# Minibinder design against an IS116/IS110/IS902 transposase protein

The target is the transposase IS116/IS110/IS902 C-terminal domain-containing protein from Hyphomicrobiales.

Target sequence: MARLSQVTGDLTVQKQRRSAAADAETIASLDEVIIVFKRQSRRLEGEIASLIDDDPLWACLDQAFRSLKGVASRTVARLIAELPEIGVLSNKAIAKLAGLAPIANDSGKRSGRRPVRGGRAGPRSILFLIARGVARYDPHFGAFHQRLQAAGKEKMVIRIALARKLLVVLNAKARDARKEFGNAT

Starting binder: DDDDERRVNKIVFFLRSKAIEKILAESGGDDDDDEIIERIREASEEVDEAVENGSLFEMLIRFLQ

Backbone model:
Amino acid sequence: MARLSQVTGDLTVQKQRRSAAADAETIASLDEVIIVFKRQSRRLEGEIASLIDDDPLWACLDQAFRSLKGVASRTVARLIAELPEIGVLSNKAIAKLAGLAPIANDSGKRSGRRPVRGGRAGPRSILFLIARGVARYDPHFGAFHQRLQAAGKEKMVIRIALARKLLVVLNAKARDARKEFGNAT
Amino acid sequence: DDDDERRVNKIVFFLRSKAIEKILAESGGDDDDDEIIERIREASEEVDEAVENGSLFEMLIRFLQ
């Protein structure tokens, strides 16, 4: 890390010297040095990218969510990126972040400071997608879905209820996975 | 490409997770949930902007320094 900061700073210095240089011999010499620093910068950036690709916390959460039926690995990856608070916050707080909580109306005092919004649009959409898949292939979620349909609930009410039920399950799975990760590290 | 998307997702996850850890450590337990949630949203929007303007990797490098 200190190495990349040093290389990047050195490259900036050499580019400034090049732009100020007047003679062709000096410019040519600086161009050779700039090429070396650019190559080193790209190499170090690749090393950082590889470190991110092998992030063990990500792998821990990804593994924890592999048990979800009817959900593609790409969709799990989007969930983890869009809702990194999973397993960290309470069920109530994470539902607010995901746009699945009722609009807060009891306080009134914060309405003047609070923007008009529900929550992040991305996490809610991903949770709706996952909940639809899980409801098709998981008997417990399927039975819950059928019960709401039999009760005559509106389609959007059912979507939200399924997503909330899913979120509680995912939050618990992630919390357990994070505890195991912390114990192993 | 799937490899590029996966890497972007992992960087986003890393940066957001670090921001959340910092916000919770600074709260001290006195802040209400709505205030903590607002701070988390603001930090996540900064990461989202970096994705949109192509500066996500630069943001990661600055954080790791």

Every structure, and every gain, loss or tie described here, is a computational estimate rather than a measurement.

## The faces of the binder's three helices

The first mutant changes the binder's phenylalanine 13 to aspartate, glutamate 35 to methionine and isoleucine 40 to tyrosine. Predicted affinity is far lower than for the starting design, and no reliable complex emerges. In helix 1, Phe13 fills a hydrophobic patch formed by target Leu57, Trp58, Leu61, Ile80 and Pro84, where a carboxylate would probably be costly to bury. In helix 2, Ile40 rests on target Glu85, Leu89 and Leu97 and may also matter, while Glu35 has no lasting contact.

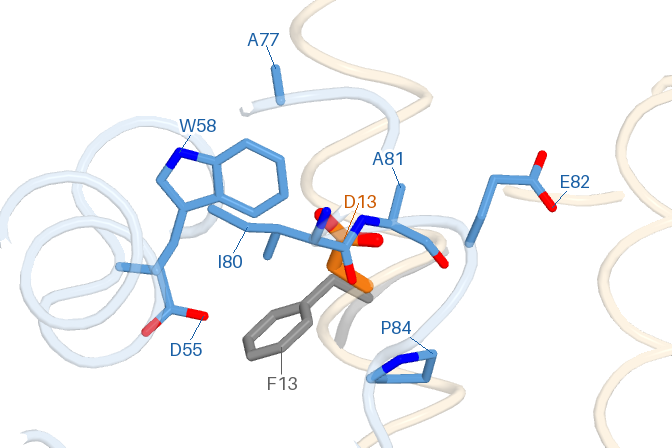
Phenylalanine 13 to aspartate, overlaid on the earlier pose near target Trp58, Ile80 and Pro84, with the old side chain gray, the new one orange and target residues blue. These views use one predicted model apiece and draw its polar contacts as dashes; the description keeps to bonds found in a majority of the models.

Changing arginine 16 to phenylalanine, leucine 24 to tryptophan and leucine 60 to tryptophan gives a mutant far inferior by the score. Its placement is uncertain. Phenylalanine cannot replace Arg16's hydrogen bond to the target's Ala81 backbone, and tryptophan may be too bulky where Leu60, in helix 3, meets target Ile48 and Ile52.

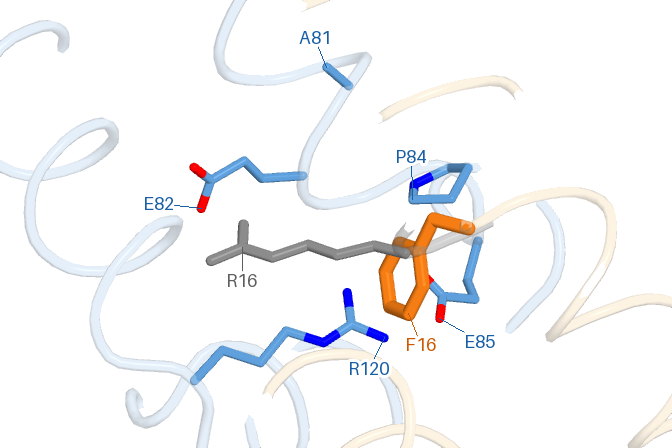
Arginine 16 to phenylalanine, with target Ala81, Pro84 and Arg120.

With leucine 24 changed to valine and phenylalanine 57 to serine, predicted affinity is lower. Position 24 only grazes the target either way. Phe57 lies against target Glu45 and Ile48, whereas the small, polar serine finds no stable partner, so lost packing in helix 3 is the likelier cause.

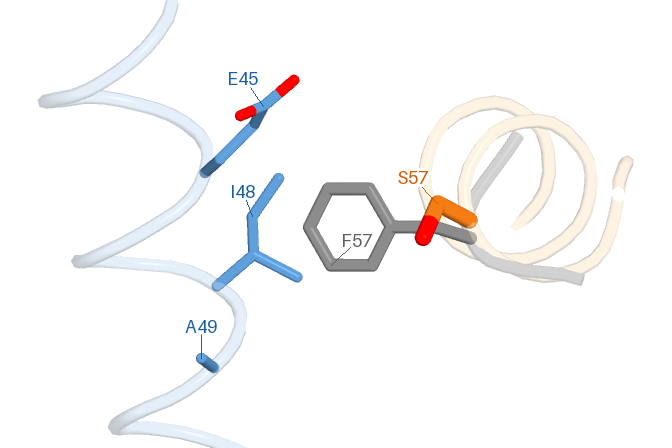
Phenylalanine 57 to serine, with target Glu45, Ile48 and Ala49.

Leucine 24 to aspartate, paired with arginine 41 to tryptophan, is far inferior by the score. No dependable binding mode is found. The pair puts a charge beside the target's nonpolar Val88 and Leu89 and removes the arginine that hydrogen-bonds to the target's Lys96 backbone. Either could be responsible.

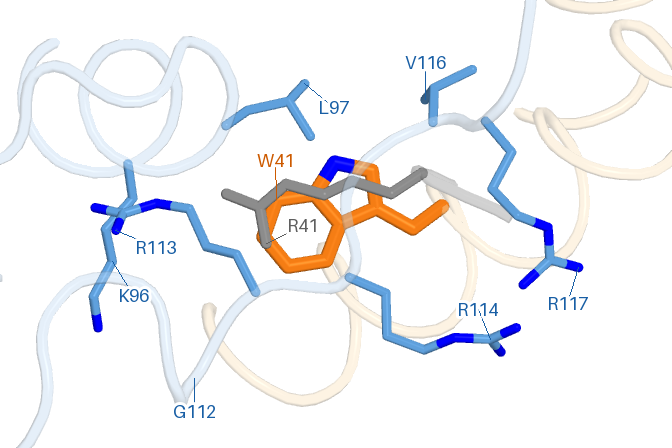
Arginine 41 to tryptophan, with target Lys96, Leu97 and Arg117.

Predicted affinity is lower when arginine 7 becomes aspartate and serine 44 becomes glutamate. Glu44 turns a hydrogen bond with target Arg120 into a salt bridge. Asp7, however, replaces a salt bridge to target Asp53 with like charges in proximity, which plausibly outweighs that gain. The starting design remains the running best.

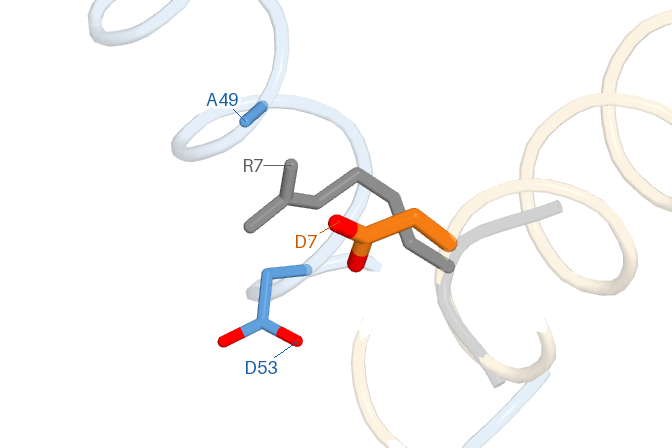
Arginine 7 to aspartate, with target Ala49 and Asp53.

## Around target Pro84 and Leu97

The next mutant takes lysine 10 to arginine, isoleucine 20 to tyrosine and valine 51 to isoleucine, and is superior by the score. Tyr20 keeps isoleucine's contacts with target Pro84 and Glu85, extends to Val88 and hydrogen-bonds to Arg178. A ring tipped with a hydroxyl suits this partly nonpolar, partly charged surface. Arg10 retains the hydrogen bond to the target's Asp53 backbone, and position 51 stays out of contact. Tyr20 offers the clearest explanation, though it is not tested alone. All three changes enter the running best.

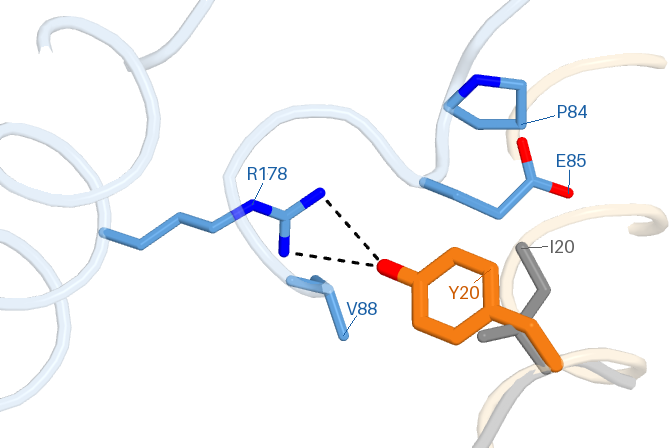
Isoleucine 20 to tyrosine, with target Pro84, Glu85, Val88 and Arg178.

For phenylalanine 13 to asparagine, arginine 16 to glutamine and isoleucine 37 to valine, predicted affinity is much lower. The complex cannot be modelled with confidence. Asparagine is neutral, but like aspartate it is small and polar, and probably a poor match for the target's Trp58 patch. Glutamine also lacks the charge for the salt bridge Arg16 makes here with target Glu82.

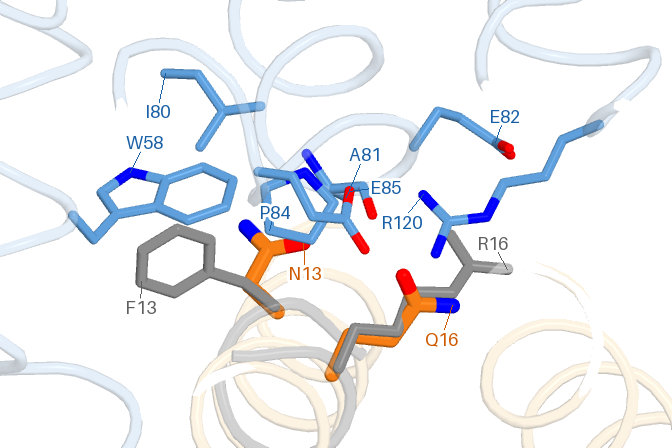
Phenylalanine 13 to asparagine and arginine 16 to glutamine, overlaid on the earlier pose near target Trp58, Glu82 and Pro84.

Valine 12 to alanine with isoleucine 37 to valine yields a higher predicted affinity. Both side chains shrink: Ala12 only brushes target Ala81, and Val37 keeps target Ala93 and Leu97 while letting go of Lys96. Elsewhere, binder Arg6 takes over from Arg7 in pairing with target Asp53, and binder Asp31 meets target Leu89. Trimming may let the helices settle better, but the contacts do not establish this. Both changes are carried forward, and Val37 now looks an unlikely cause of the preceding loss.

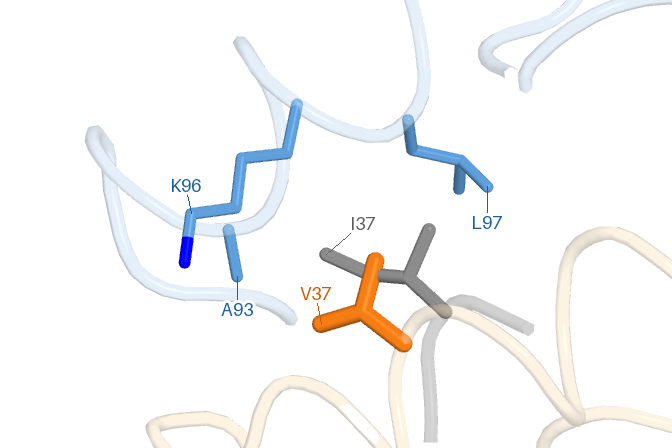
Isoleucine 37 to valine, with target Ala93, Lys96 and Leu97.

## The target's N-terminus and the Phe37 helix

Valine 8 to threonine plus isoleucine 61 to glutamate leaves predicted affinity about level. Position 8 has no persistent contact in either form. In helix 3, Glu61 gives up packing on target Leu4 for hydrogen bonds to target Ser5 and the Ala2 backbone, apparently an even trade. The running best stands.

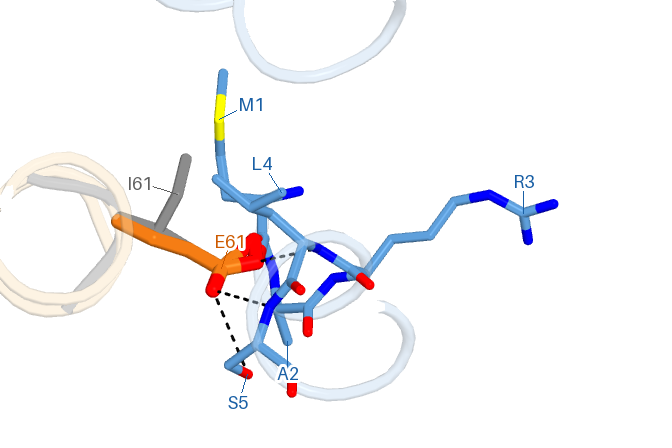
Isoleucine 61 to glutamate near target Met1, Ala2, Leu4 and Ser5, with the old binder overlaid on the new pose.

A mutant combining aspartate 4 to leucine with isoleucine 61 to glutamate is superior by the score. Where Asp4 had no regular partner, the binder's Leu4 lies against target Phe37 and Lys38, whose ring and long aliphatic stem suit a nonpolar neighbour. The binder shifts, bringing Arg7 onto target Leu44 and into hydrogen bonds with Ser41, while Glu61 sits clear. Since Glu61 brought no gain alongside Thr8, the leucine is the likelier contributor. This mutant becomes the running best.

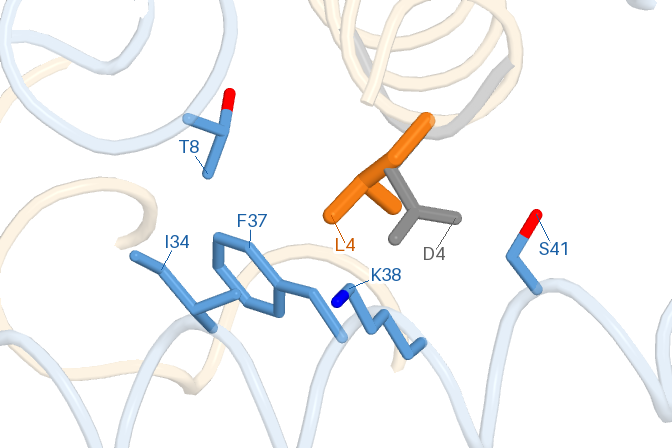
Aspartate 4 to leucine near target Phe37, Lys38 and Ser41, with the old binder overlaid on the new pose.

## The edges of the interface

Changing asparagine 9 to tyrosine, arginine 16 to glutamine and glutamate 45 to alanine makes predicted affinity lower. Tyr9 spreads from target Ala81 onto Trp58, Ala77 and Arg78, but the binder moves, and Gln16 keeps target Pro84 without the hydrogen bond to the Ala81 backbone. Ala45 loses only a glancing contact with target Arg117. The added surface may not repay the lost bond.

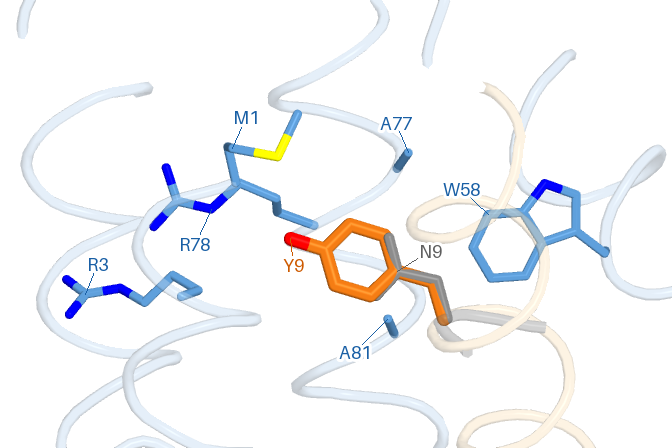
Asparagine 9 to tyrosine, with target Trp58, Ala77, Arg78 and Ala81.

Glutamate 45 to lysine together with glycine 54 to serine is far inferior by the score. Neither new residue holds a target contact, and the binder shifts, separating its Leu4 from target Phe37 and Lys38. Gly54, in the loop before helix 3, skims target Val33, Val36, Phe37 and Gln40, so a side chain there may obstruct the approach or strain the turn. Lys45 could also be repelled by target Arg117.

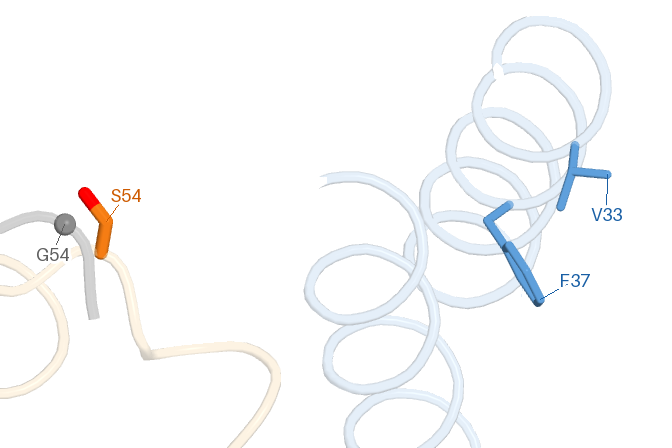
Glycine 54 to serine, with target Val33 and Phe37.

The mutant with isoleucine 11 to alanine and glutamate 52 to alanine is comparable by the score, and is not kept. Ala11 retains little of the contact with target Ile52, and Ala52 loses a faint one with target Val33. The binder's Leu4 again leaves target Phe37, but binder Arg7, Phe57 and Glu58 find target Ala49, Glu45 and Leu4, respectively. These may compensate, so leaving Phe37 does not always carry a penalty.

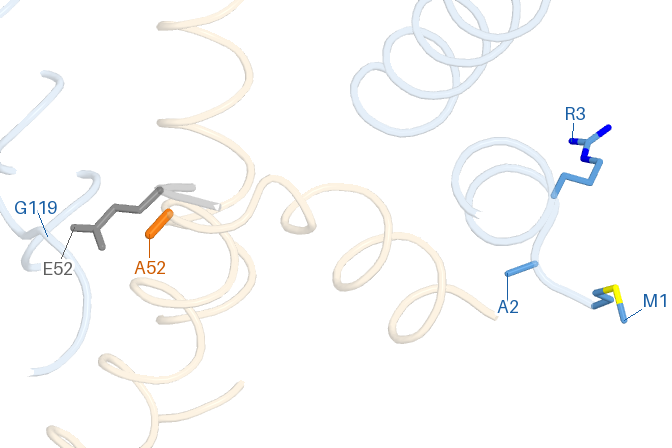
Glutamate 52 to alanine, with target Met1, Ala2, Arg3 and Gly119.

## Target Trp58 and the neighbouring helices

Predicted affinity is far lower with phenylalanine 13 to tyrosine and valine 37 to alanine. In a shifted pose, Tyr13 keeps target Trp58, Ile80 and Pro84 but exchanges Leu57 and Leu61 for Asp55, as though its hydroxyl cannot be buried among the leucines. Ala37 scarcely reaches target Ala93 and Leu97. Both hydrophobic contacts erode, so the blame cannot be divided.

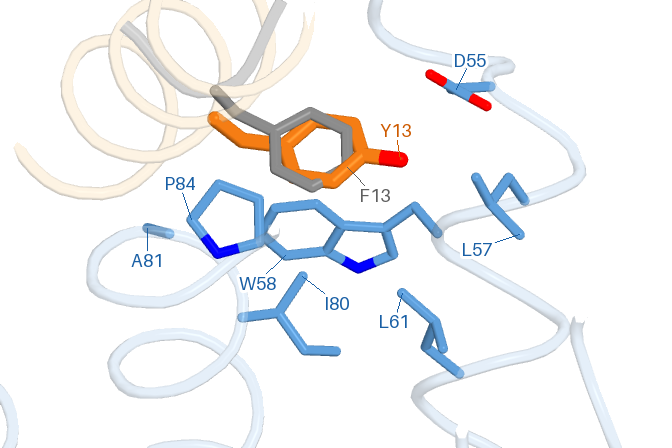
Phenylalanine 13 to tyrosine, with target Asp55, Leu57, Trp58 and Leu61.

Glycine 54 to methionine with glutamate 58 to leucine gives a much lower predicted affinity. Met54 meets target Ile48 and Leu58 meets target Glu45, but in a displaced pose that breaks the binder's Leu4 contacts and puts its Glu61 near the like-charged Glu45. As with serine, the result suggests that position 54 has little room for a side chain.

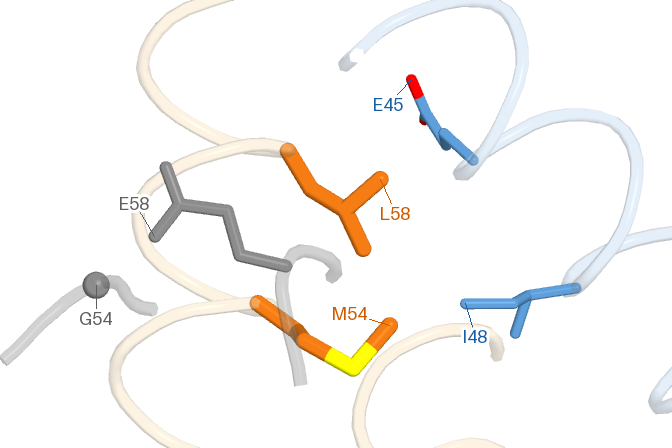
Glycine 54 to methionine and glutamate 58 to leucine near target Glu45 and Ile48, with the old binder overlaid on the new pose.

Valine 8 to isoleucine and phenylalanine 13 to asparagine produce a mutant far inferior by the score, with no trustworthy pose. Val8 touches target Phe37 in the running best, and isoleucine is only a modest enlargement. Stripping the ring from the target's Trp58 patch is the more probable cause.

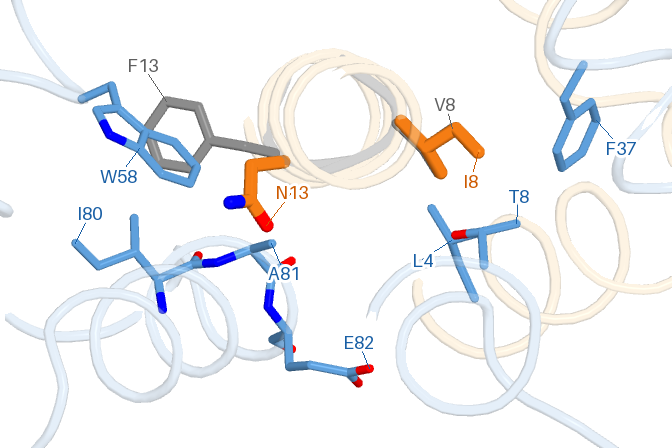
Valine 8 to isoleucine and phenylalanine 13 to asparagine, overlaid on the earlier pose near target Phe37, Trp58 and Ile80.

## Target Ser41, Asp53 and the Ser90 loop

When arginine 7 goes to asparagine and valine 8 to phenylalanine, predicted affinity is lower. Asn7 touches target Ala49 but loses arginine's links to Ser41, Leu44 and Asp53, presumably for want of length and charge. The binder shifts, and neither Phe8 nor its Leu4 holds target Phe37.

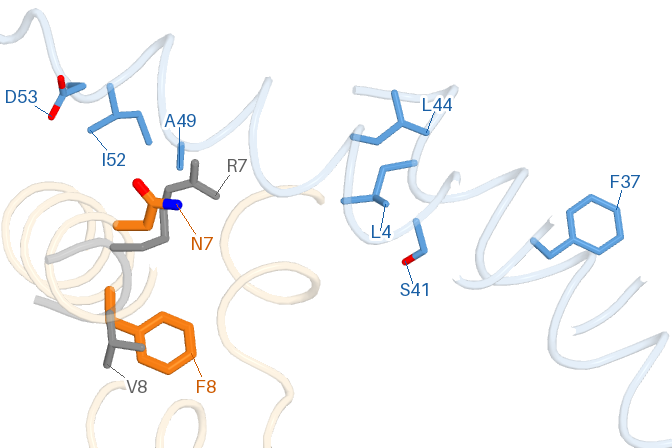
Arginine 7 to asparagine and valine 8 to phenylalanine, with target Phe37, Ser41, Ala49 and Asp53.

Arginine 7 to valine, valine 8 to alanine and aspartate 31 to asparagine make a mutant inferior by the score. Val7 and Ala8 both lose touch with the target as the pose moves. In the loop before helix 2, Asn31 keeps target Leu89, drops Ala93 and moves its hydrogen bond from the Ser90 backbone to that of Val88. Losing Arg7 is again a plausible cause, though it is never changed alone.

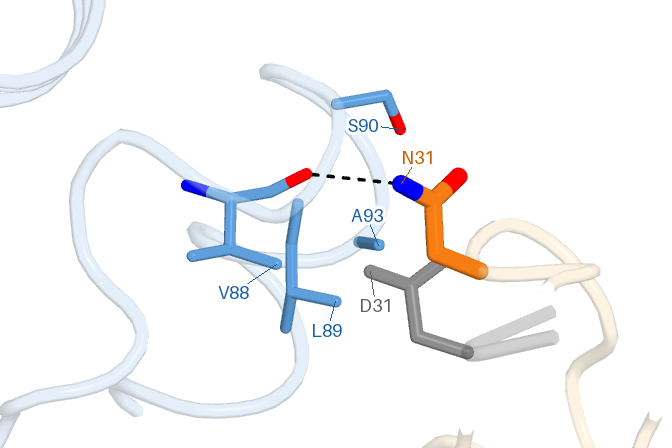
Aspartate 31 to asparagine, with target Val88, Leu89, Ser90 and Ala93.

## What the target wants from a binder

The best design overall carries Leu4, Arg10, Ala12, Tyr20, Val37, Ile51 and Glu61. It is far superior by the score to the starting design, and its modelled interface is confident.

Final binder: DDDLERRVNRIAFFLRSKAYEKILAESGGDDDDDEIVERIREASEEVDEAIENGSLFEMLERFLQ

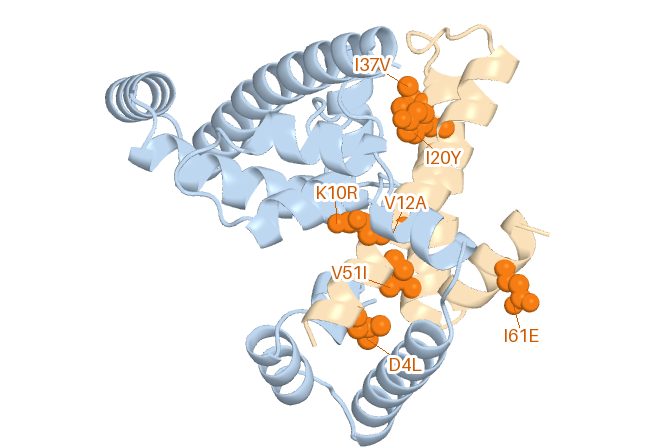
The whole final complex, with the target pale blue, the binder pale orange and side chains that differ from the start as orange spheres.

The predictions favor phenylalanine at binder position 13, set into the target's Leu57, Trp58, Leu61, Ile80 and Pro84. Along the same helix, they favor leucine at 4 against target Phe37, arginine at 7 for target Ser41 and Asp53, arginine at 16 for the target's Ala81 backbone, and tyrosine at 20 reaching target Arg178. In helix 2, the favored designs place medium aliphatic side chains, Val37 and Ile40, over target Leu97. In helix 3, they keep Phe57 on target Phe37 and Leu60 on target Ile52.

The computed results argue against polar groups at binder position 13, shorter or acidic residues at 7, trimming 37 to alanine, and replacing glycine at 54. Positions 11, 52 and 61 appear more forgiving. Because every mutant combines changes, these preferences are inferences, firmest at positions 7, 13, 16 and 54, where different replacements all accompany lower predicted affinity.